L-ectoine synthase, here from Streptosporangiaceae, is the enzyme that closes the ring of the protective solute ectoine. The nanobody in this run sat on a patch of short strands and adjoining loops, where tyrosines and histidines lay among a few charged side chains.

Target sequence: MIFRDIADILHTERDVHHEYYRSTRLLLAEDGAGVGLTDTTLNPGTKAAYGYPDRTEIAYCLSGAATAVDLETGEEHAVGPGVLWVAPPGSRFTLAVTEPTRLICVFDPPIEGTGDRRTGPVRR

Starting nanobody: QVQLQESGGGLVQAGGSLRLSCAASEHLSRFGTLGWFRQAPGKEREFVAAINSDTGDTYYADSVKGRFTISRDNAKRTQYLQMSSLKPEDTAVYYCAASPAFFWGRDPSDFDYWGQGTQVTVSS

The predicted pose of the binder on its target:
């Protein structure tokens, strides 16, 4: 059984700060759960593009407001509490964030934790 | 005004190693994807490696997989390309690149910011 409290990973290398979001990495490949899982809050007023060539992302919105645009079709989707989307391998989309938007993100295969800590806390 | 500056290029014997560095004028957290490309005389600029800042995933061209490693050091605002088992066909100008998007592509048009390039020459 894996038991992990988010409070125990805040301010560790699993607590990733980026200009566009803060992402707490609750499950990584090294944990052996078969999927990756993050608790991610997107920063309001930001717009970024996303997509993974060999990974599925499932995102479920707990709170906030954003607009998702599928870059292959041009279709727009409103993101708010209770909305889920699946980004299959090779998909590309944008998120334009209007309110702080909290997502639970699941990754298959699980995202890797590496020894170089590819993203660390950002101080500005 | 993002600026990227490569260093570490030079002349090396086949089978040797080099580490290229790319210093950024901004925190690496401003970028969703960091990458390296190369261009040999008379050839198109080709993809070498990329790292996704969100997941830490790394991607490599087939011709360098297992020999090259991309990494970064956020505190130094620097990304690296460790090159090992170098071959004469690795001779090229190497460019570091960055994109605000959190996805990779093999096309230079997927990247917004570029360094000036550093020459790597591998002799037989």
């Amino acid at each position: 059984m894996i038991f992990r409290d988010i409070a125990d990973i805040l301010h560790t290398e699993r607590d990733v700060h980026h200009e566009y979001y803060r992402s707490t990495r609750l499950l990584l490949a090294e944990d052996g759960a078969g999927v990756g899982l993050t608790d991610t809050t997107l920063n309001p007023g930001t717009k970024a593009a996303y997509g993974y060539p060999d990974r599925t992302e499932i995102a479920y919105c707990l709170s906030g407001a954003a607009t998702a645009v599928d870059l292959e079709t041009g279709e727009e989707h409103a993101v708010g509490p209770g909305v889920l989307w699946v980004a299959p391998p090779g998909s590309r989309f944008t998120l334009a964030v209007t309110e702080p938007t909290r997502l639970i993100c699941v990754f298959d295969p699980p995202i890797e934790g590496t020894g170089d800590r590819r993203t660390g806390p950002v101080r500005r | 005004q993002v600026q990227l500056q490569e260093s570490g290029g030079g002349l090396v014997q086949a089978g040797g190693s080099l580490r290229l560095s790319c210093a950024a004028s901004e925190h690496l957290s401003r970028f969703g994807t960091l990458g390296w490309f190369r261009q040999a005389p008379g050839k198109e600029r080709e993809f070498v490696a990329a790292i996704n800042s969100d997941t830490g995933d790394t991607y490599y061209a087939d011709s360098v997989k297992g020999r090259f490693t991309i990494s970064r050091d956020n505190a130094k605002r620097t990304q690296y390309l460790q090159m090992s088992s170098l071959k004469p066909e690795d001779t090229a100008v190497y460019y570091c690149a960055a994109s605000p998007a959190f996805f990779w592509g093999r096309d230079p048009s997927d990247f917004d910011y570029w360094g000036q390039g550093t020459q790597v020459t591998v002799s037989s």

Nothing was measured at the bench: every structure and every effect on binding was computed.

In the starting model, CDR1 lay against target H18 and E19, while CDR2 paired its aspartates with target R25 and R55. CDR3 laid three consecutive aromatic residues across the target, mainly along the stretch from A48 to P53. Residues are numbered sequentially along each chain, not by an antibody scheme. Each variant was made from the best design so far, the working design, and compared with it.

The run began with P100K in CDR3, where the proline only grazed target Y20. Relative to the starting design, the mutation made the predicted interaction stronger, and it was kept. The lysine hardly touched Y20 either, and binder W104 lost a backbone hydrogen bond to target R92, so the contacts did not explain the gain. Removing the proline may have let the loop settle more comfortably.

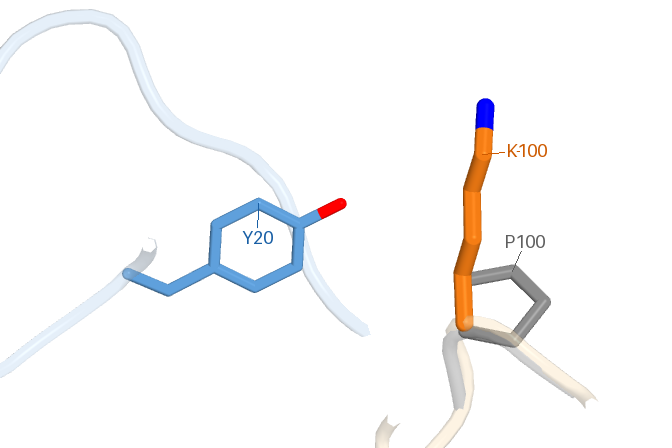
P100K beside target Y20, with the old side chain in gray, the new one in orange and the target residue in blue. The close-ups each come from a single predicted structure, whose polar contacts are dashed; the discussion ignores those that don't recur across predictions.

K100I replaced that lysine, at the fringe of target Y20, with a branched hydrocarbon. The prediction flagged a possible loss of affinity, so K100 stayed. The isoleucine did pack against Y20, and binder S29 gained a main-chain hydrogen bond with target E19, but binder F102 lost its main-chain bond to target G51. A β-branched residue here may have shifted CDR3 at a cost that the new contacts could not repay.

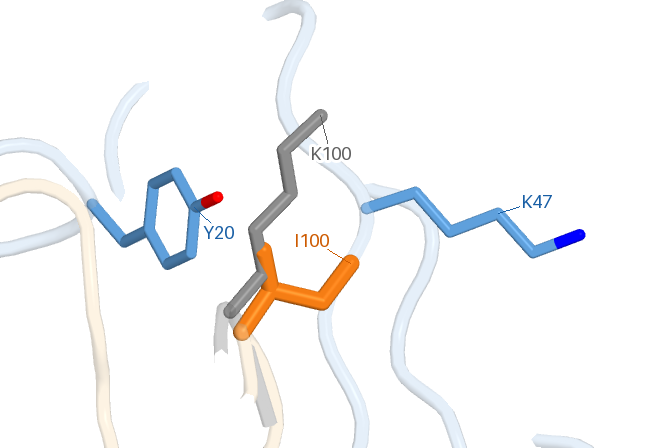
K100I with target Y20 and K47.

In CDR1, S29N changed a serine that made a backbone hydrogen bond to target H18. For this variant the computed affinity improved, and N29 joined the working design. The asparagine kept that bond, rested against H18, and added hydrogen bonds to the backbone of target H17 and, through its own main chain, to that of E19. Farther away, binder I51, G56 and R72 picked up contacts with target G115, G113 and T114, respectively. The longer amide probably fastened CDR1 to the exposed backbone and may have helped seat the rest of the nanobody.

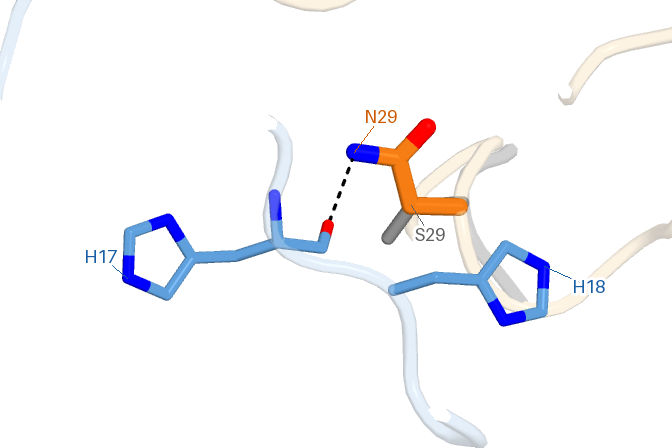
S29N with target H17 and H18.

S53V altered a CDR2 serine that lay just within reach of target H18 and T114. With valine there, the nanobody was predicted to grip the target better, and the mutation was carried forward. The valine brushed the same residues just as lightly, so no new contact accounted for the result. It may have steadied the loop from within.

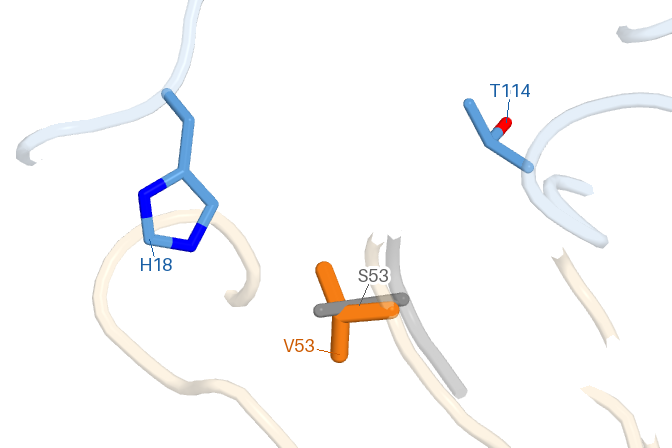
S53V with target H18 and T114.

F103M exchanged a CDR3 ring that lay against target A49, Y50, G51 and R92 for a flexible thioether. In the calculations it appeared neutral for binding, and F103 was retained. Methionine covered the same residues, suggesting that this surface needed nonpolar bulk but not necessarily a ring.

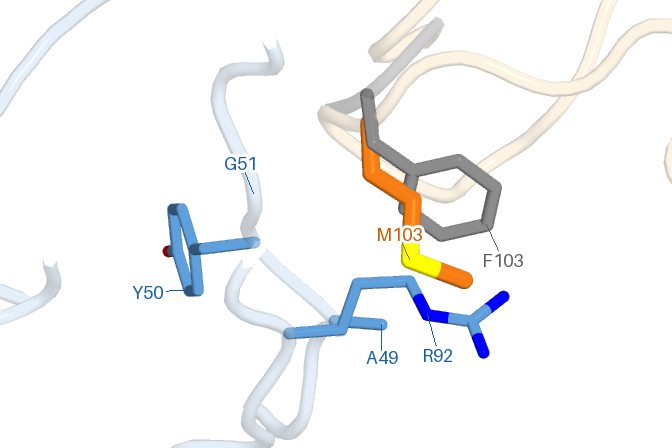
F103M with target A49, Y50, G51 and R92.

F111Y added a hydroxyl to a CDR3 phenylalanine that had no persistent contact with the target. In the modelled complex, the variant bound about as favorably as the working design, which was left unchanged. The tyrosine also stayed clear of the interface, so its hydroxyl presumably had little to contribute.

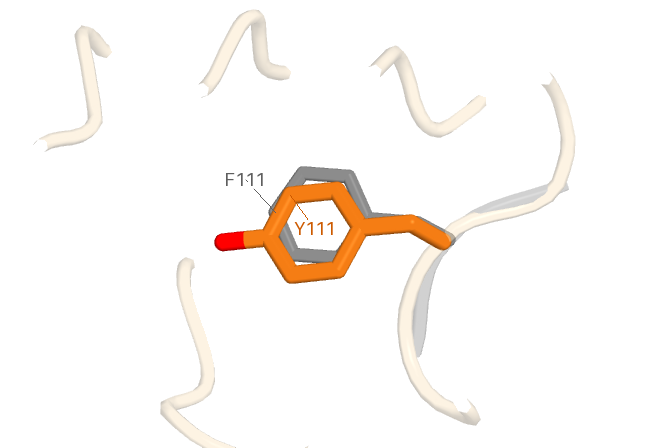
F111Y, with no target residue close enough to be drawn.

F102Y made the same substitution at a CDR3 ring nestled among target H18, Y20, Y21, A48 and Y50, where the main chain hydrogen-bonded to target A49 and G51. Compared with the working design, the predicted interaction was far weaker, and the variant was dropped. It could not be placed reliably on the target, so its contacts could not be read. One plausible cause was that the pocket had neither room nor a partner for a buried hydroxyl.

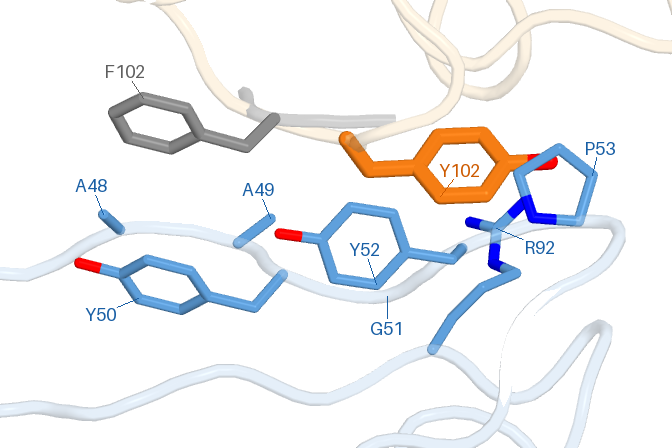
F102Y with target A48 through P53 and R92.

T55N changed a CDR2 threonine that leaned on target Y52 and I111. The computed result pointed to a possible drop in affinity, and T55 remained. Asparagine kept the contact with I111 but lost Y52, although binder G56 gained a main-chain bond with target T114. Threonine's methyl group probably suited these hydrophobic neighbors better than a polar amide did.

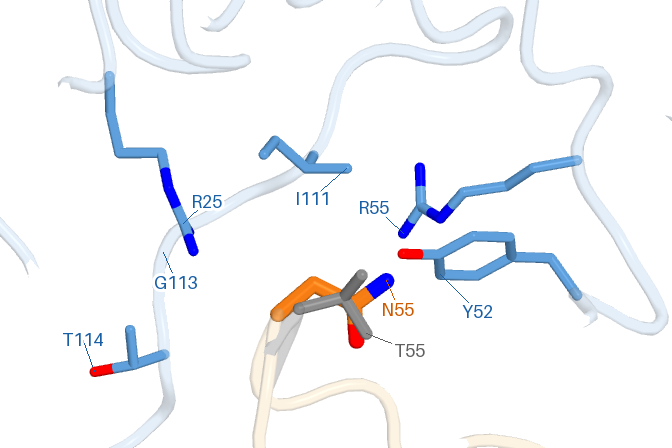
T55N with target R25, Y52, R55, I111, G113 and T114.

F102M put methionine in place of the CDR3 ring held by target H18, Y20, Y21, A48 and Y50. The modelled affinity of this variant declined sharply, and phenylalanine was kept. Methionine still reached H18, Y21 and Y50, but lost Y20, A48 and the main-chain bond to target G51. A new salt bridge from binder K100 to target E19 and a main-chain bond from binder T55 to target G113 did not compensate. Unlike position 103, this site seemed to need the breadth of a flat ring.

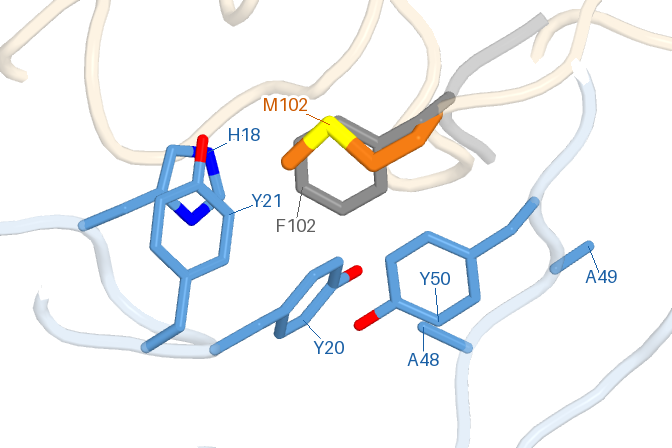
F102M with target H18, Y20, Y21, A48, A49 and Y50.

Y59R replaced a CDR2 tyrosine that rested on target P53. With arginine, the nanobody was expected to hold the target less well, so Y59 stayed. The arginine still touched P53 and formed a salt bridge with target D54. An aromatic face is a good partner for a proline ring, and an ion pair competing with water may have been a poor trade for it.

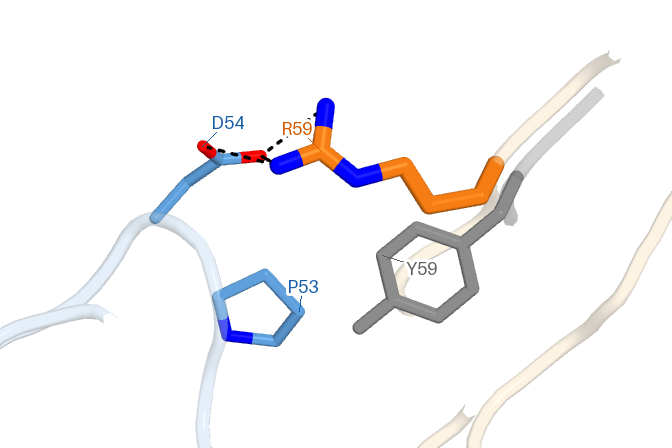
Y59R with target P53 and D54.

G56R introduced a long side chain at a CDR2 glycine whose main chain bonded to that of target G113. By the prediction, it appeared to compromise binding, and it was not adopted. The arginine lay along target G113, T114 and G115 and hydrogen-bonded to the backbone of the first two, but binder framework residues D73 and N74 lost contact with target D116. The added bulk may have displaced this target loop, or CDR2 may have needed glycine's backbone freedom.

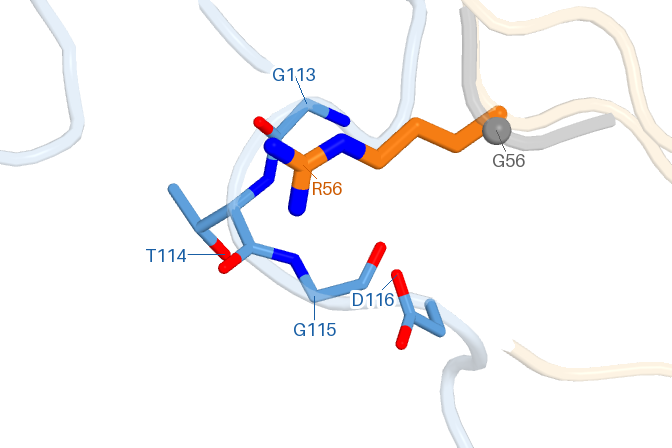
G56R with target G113, T114, G115 and D116.

W104L trimmed a CDR3 tryptophan that by then spread over target G51, Y52, P53, G90 and R92. In the computed complex, the variant bound about as well as the working design, and W104 was left in place. Leucine packed only against P53 and made a backbone hydrogen bond to R92. Much of the indole's broad footprint therefore seemed dispensable.

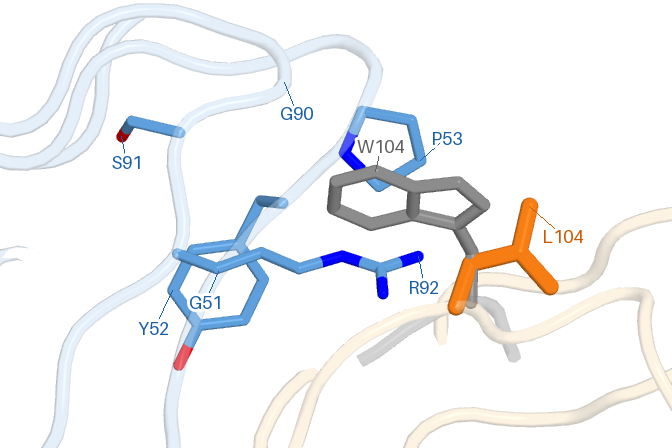
W104L with target G51, Y52, P53, G90, S91 and R92.

D54G removed the side chain of a binder CDR2 aspartate that formed a salt bridge with target R25 and both packed against and hydrogen-bonded to target Y21. Against the working design, the mutation made the modelled interaction much weaker, and it was discarded. Only the backbone hydrogen bond to R25 survived at this position, and binder N74 lost its bond to target D116. The carboxylate was probably a polar anchor, though glycine could also have loosened the loop.

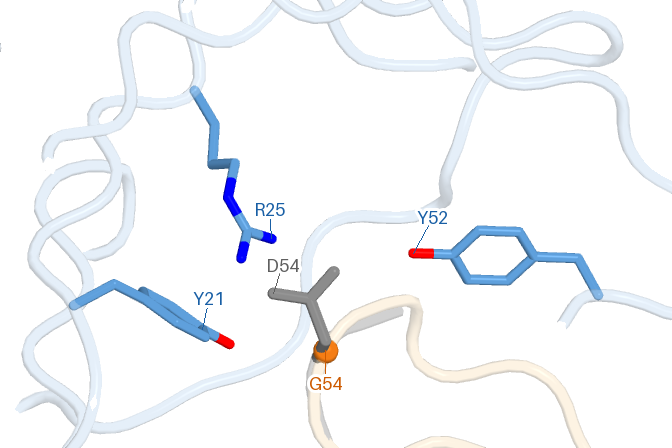
Binder D54G with target Y21, R25 and Y52.

F102I placed a branched aliphatic residue where the CDR3 phenylalanine met target H18, Y20, Y21, A48 and Y50. The prediction signalled a possible large loss of affinity, and F102 stayed. Isoleucine preserved the main-chain bonds to target A49 and G51 but packed only against Y21 and Y50. Binder K100 settled onto Y20, while binder N29 lost its packing on H18 and its bond to target E19. Hydrophobicity and backbone pairing were apparently not enough without the shape of the phenyl ring.

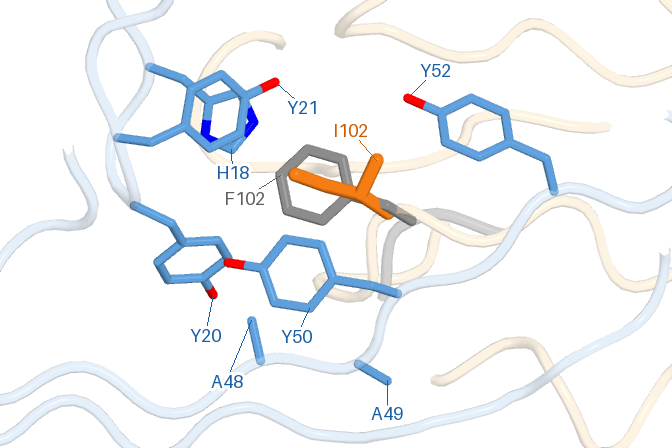
F102I with target H18, Y20, Y21, A48, A49, Y50 and Y52.

D57E lengthened a CDR2 aspartate that formed a salt bridge with target R55. For this variant the predicted affinity fell steeply, and D57 was retained. Glutamate kept the salt bridge but brought its negative charge close to target D54. Repulsion may have contributed, although the aspartate had a similar close approach in the starting design, so the contacts did not fully explain the size of the loss.

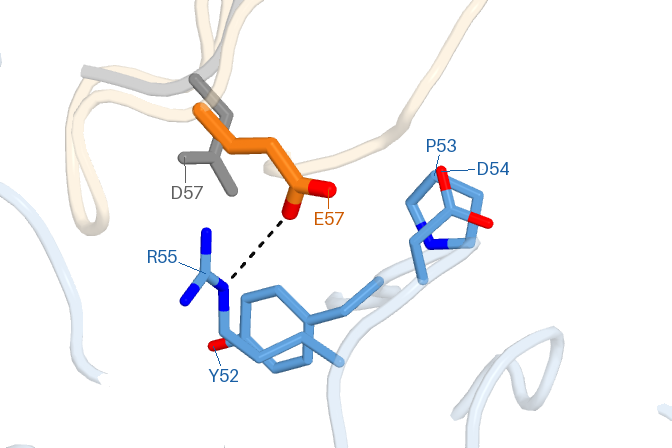
D57E with target Y52, P53, D54 and R55.

The best design overall combined P100K, S29N and S53V. It was predicted to bind far better than the starting nanobody, and its interface was modelled with confidence.

Final nanobody: QVQLQESGGGLVQAGGSLRLSCAASEHLNRFGTLGWFRQAPGKEREFVAAINVDTGDTYYADSVKGRFTISRDNAKRTQYLQMSSLKPEDTAVYYCAASKAFFWGRDPSDFDYWGQGTQVTVSS

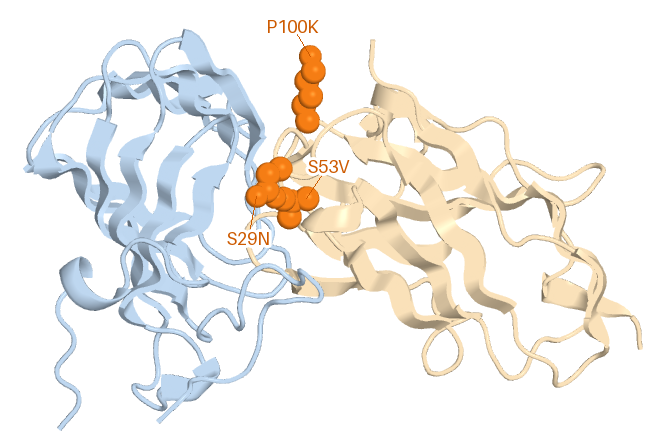
The whole final complex, with the target in pale blue, the binder in pale orange and the side chains changed by S29N, S53V and P100K as orange spheres.

Taken together, the predictions favored a binder with an aromatic anchor in CDR3 and precisely placed acids in CDR2. The pocket lined by target H18, Y20, Y21, A48 and Y50 preferred phenylalanine at binder position 102, where tyrosine, methionine and isoleucine all cost heavily. Aspartate was favored at binder 54, facing target Y21 and R25, and at binder 57, facing target R55. Around these, the models preferred threonine at 55 against target Y52 and I111, glycine at 56 beside target G113, and tyrosine at 59 on target P53. Binder positions 103 and 104 each tolerated a nonaromatic hydrophobic residue, and 111 tolerated tyrosine.

The predicted gains came from the margins of the binder's footprint: an asparagine at 29 that reached the target backbone, and valine at 53 and lysine at 100, which hardly met the target at all. The changes to avoid were reshaping the ring at 102, removing the acid at 54, lengthening the one at 57, and adding contacts for their own sake, since I100, R56 and R59 all made new ones and were all predicted to bind less well.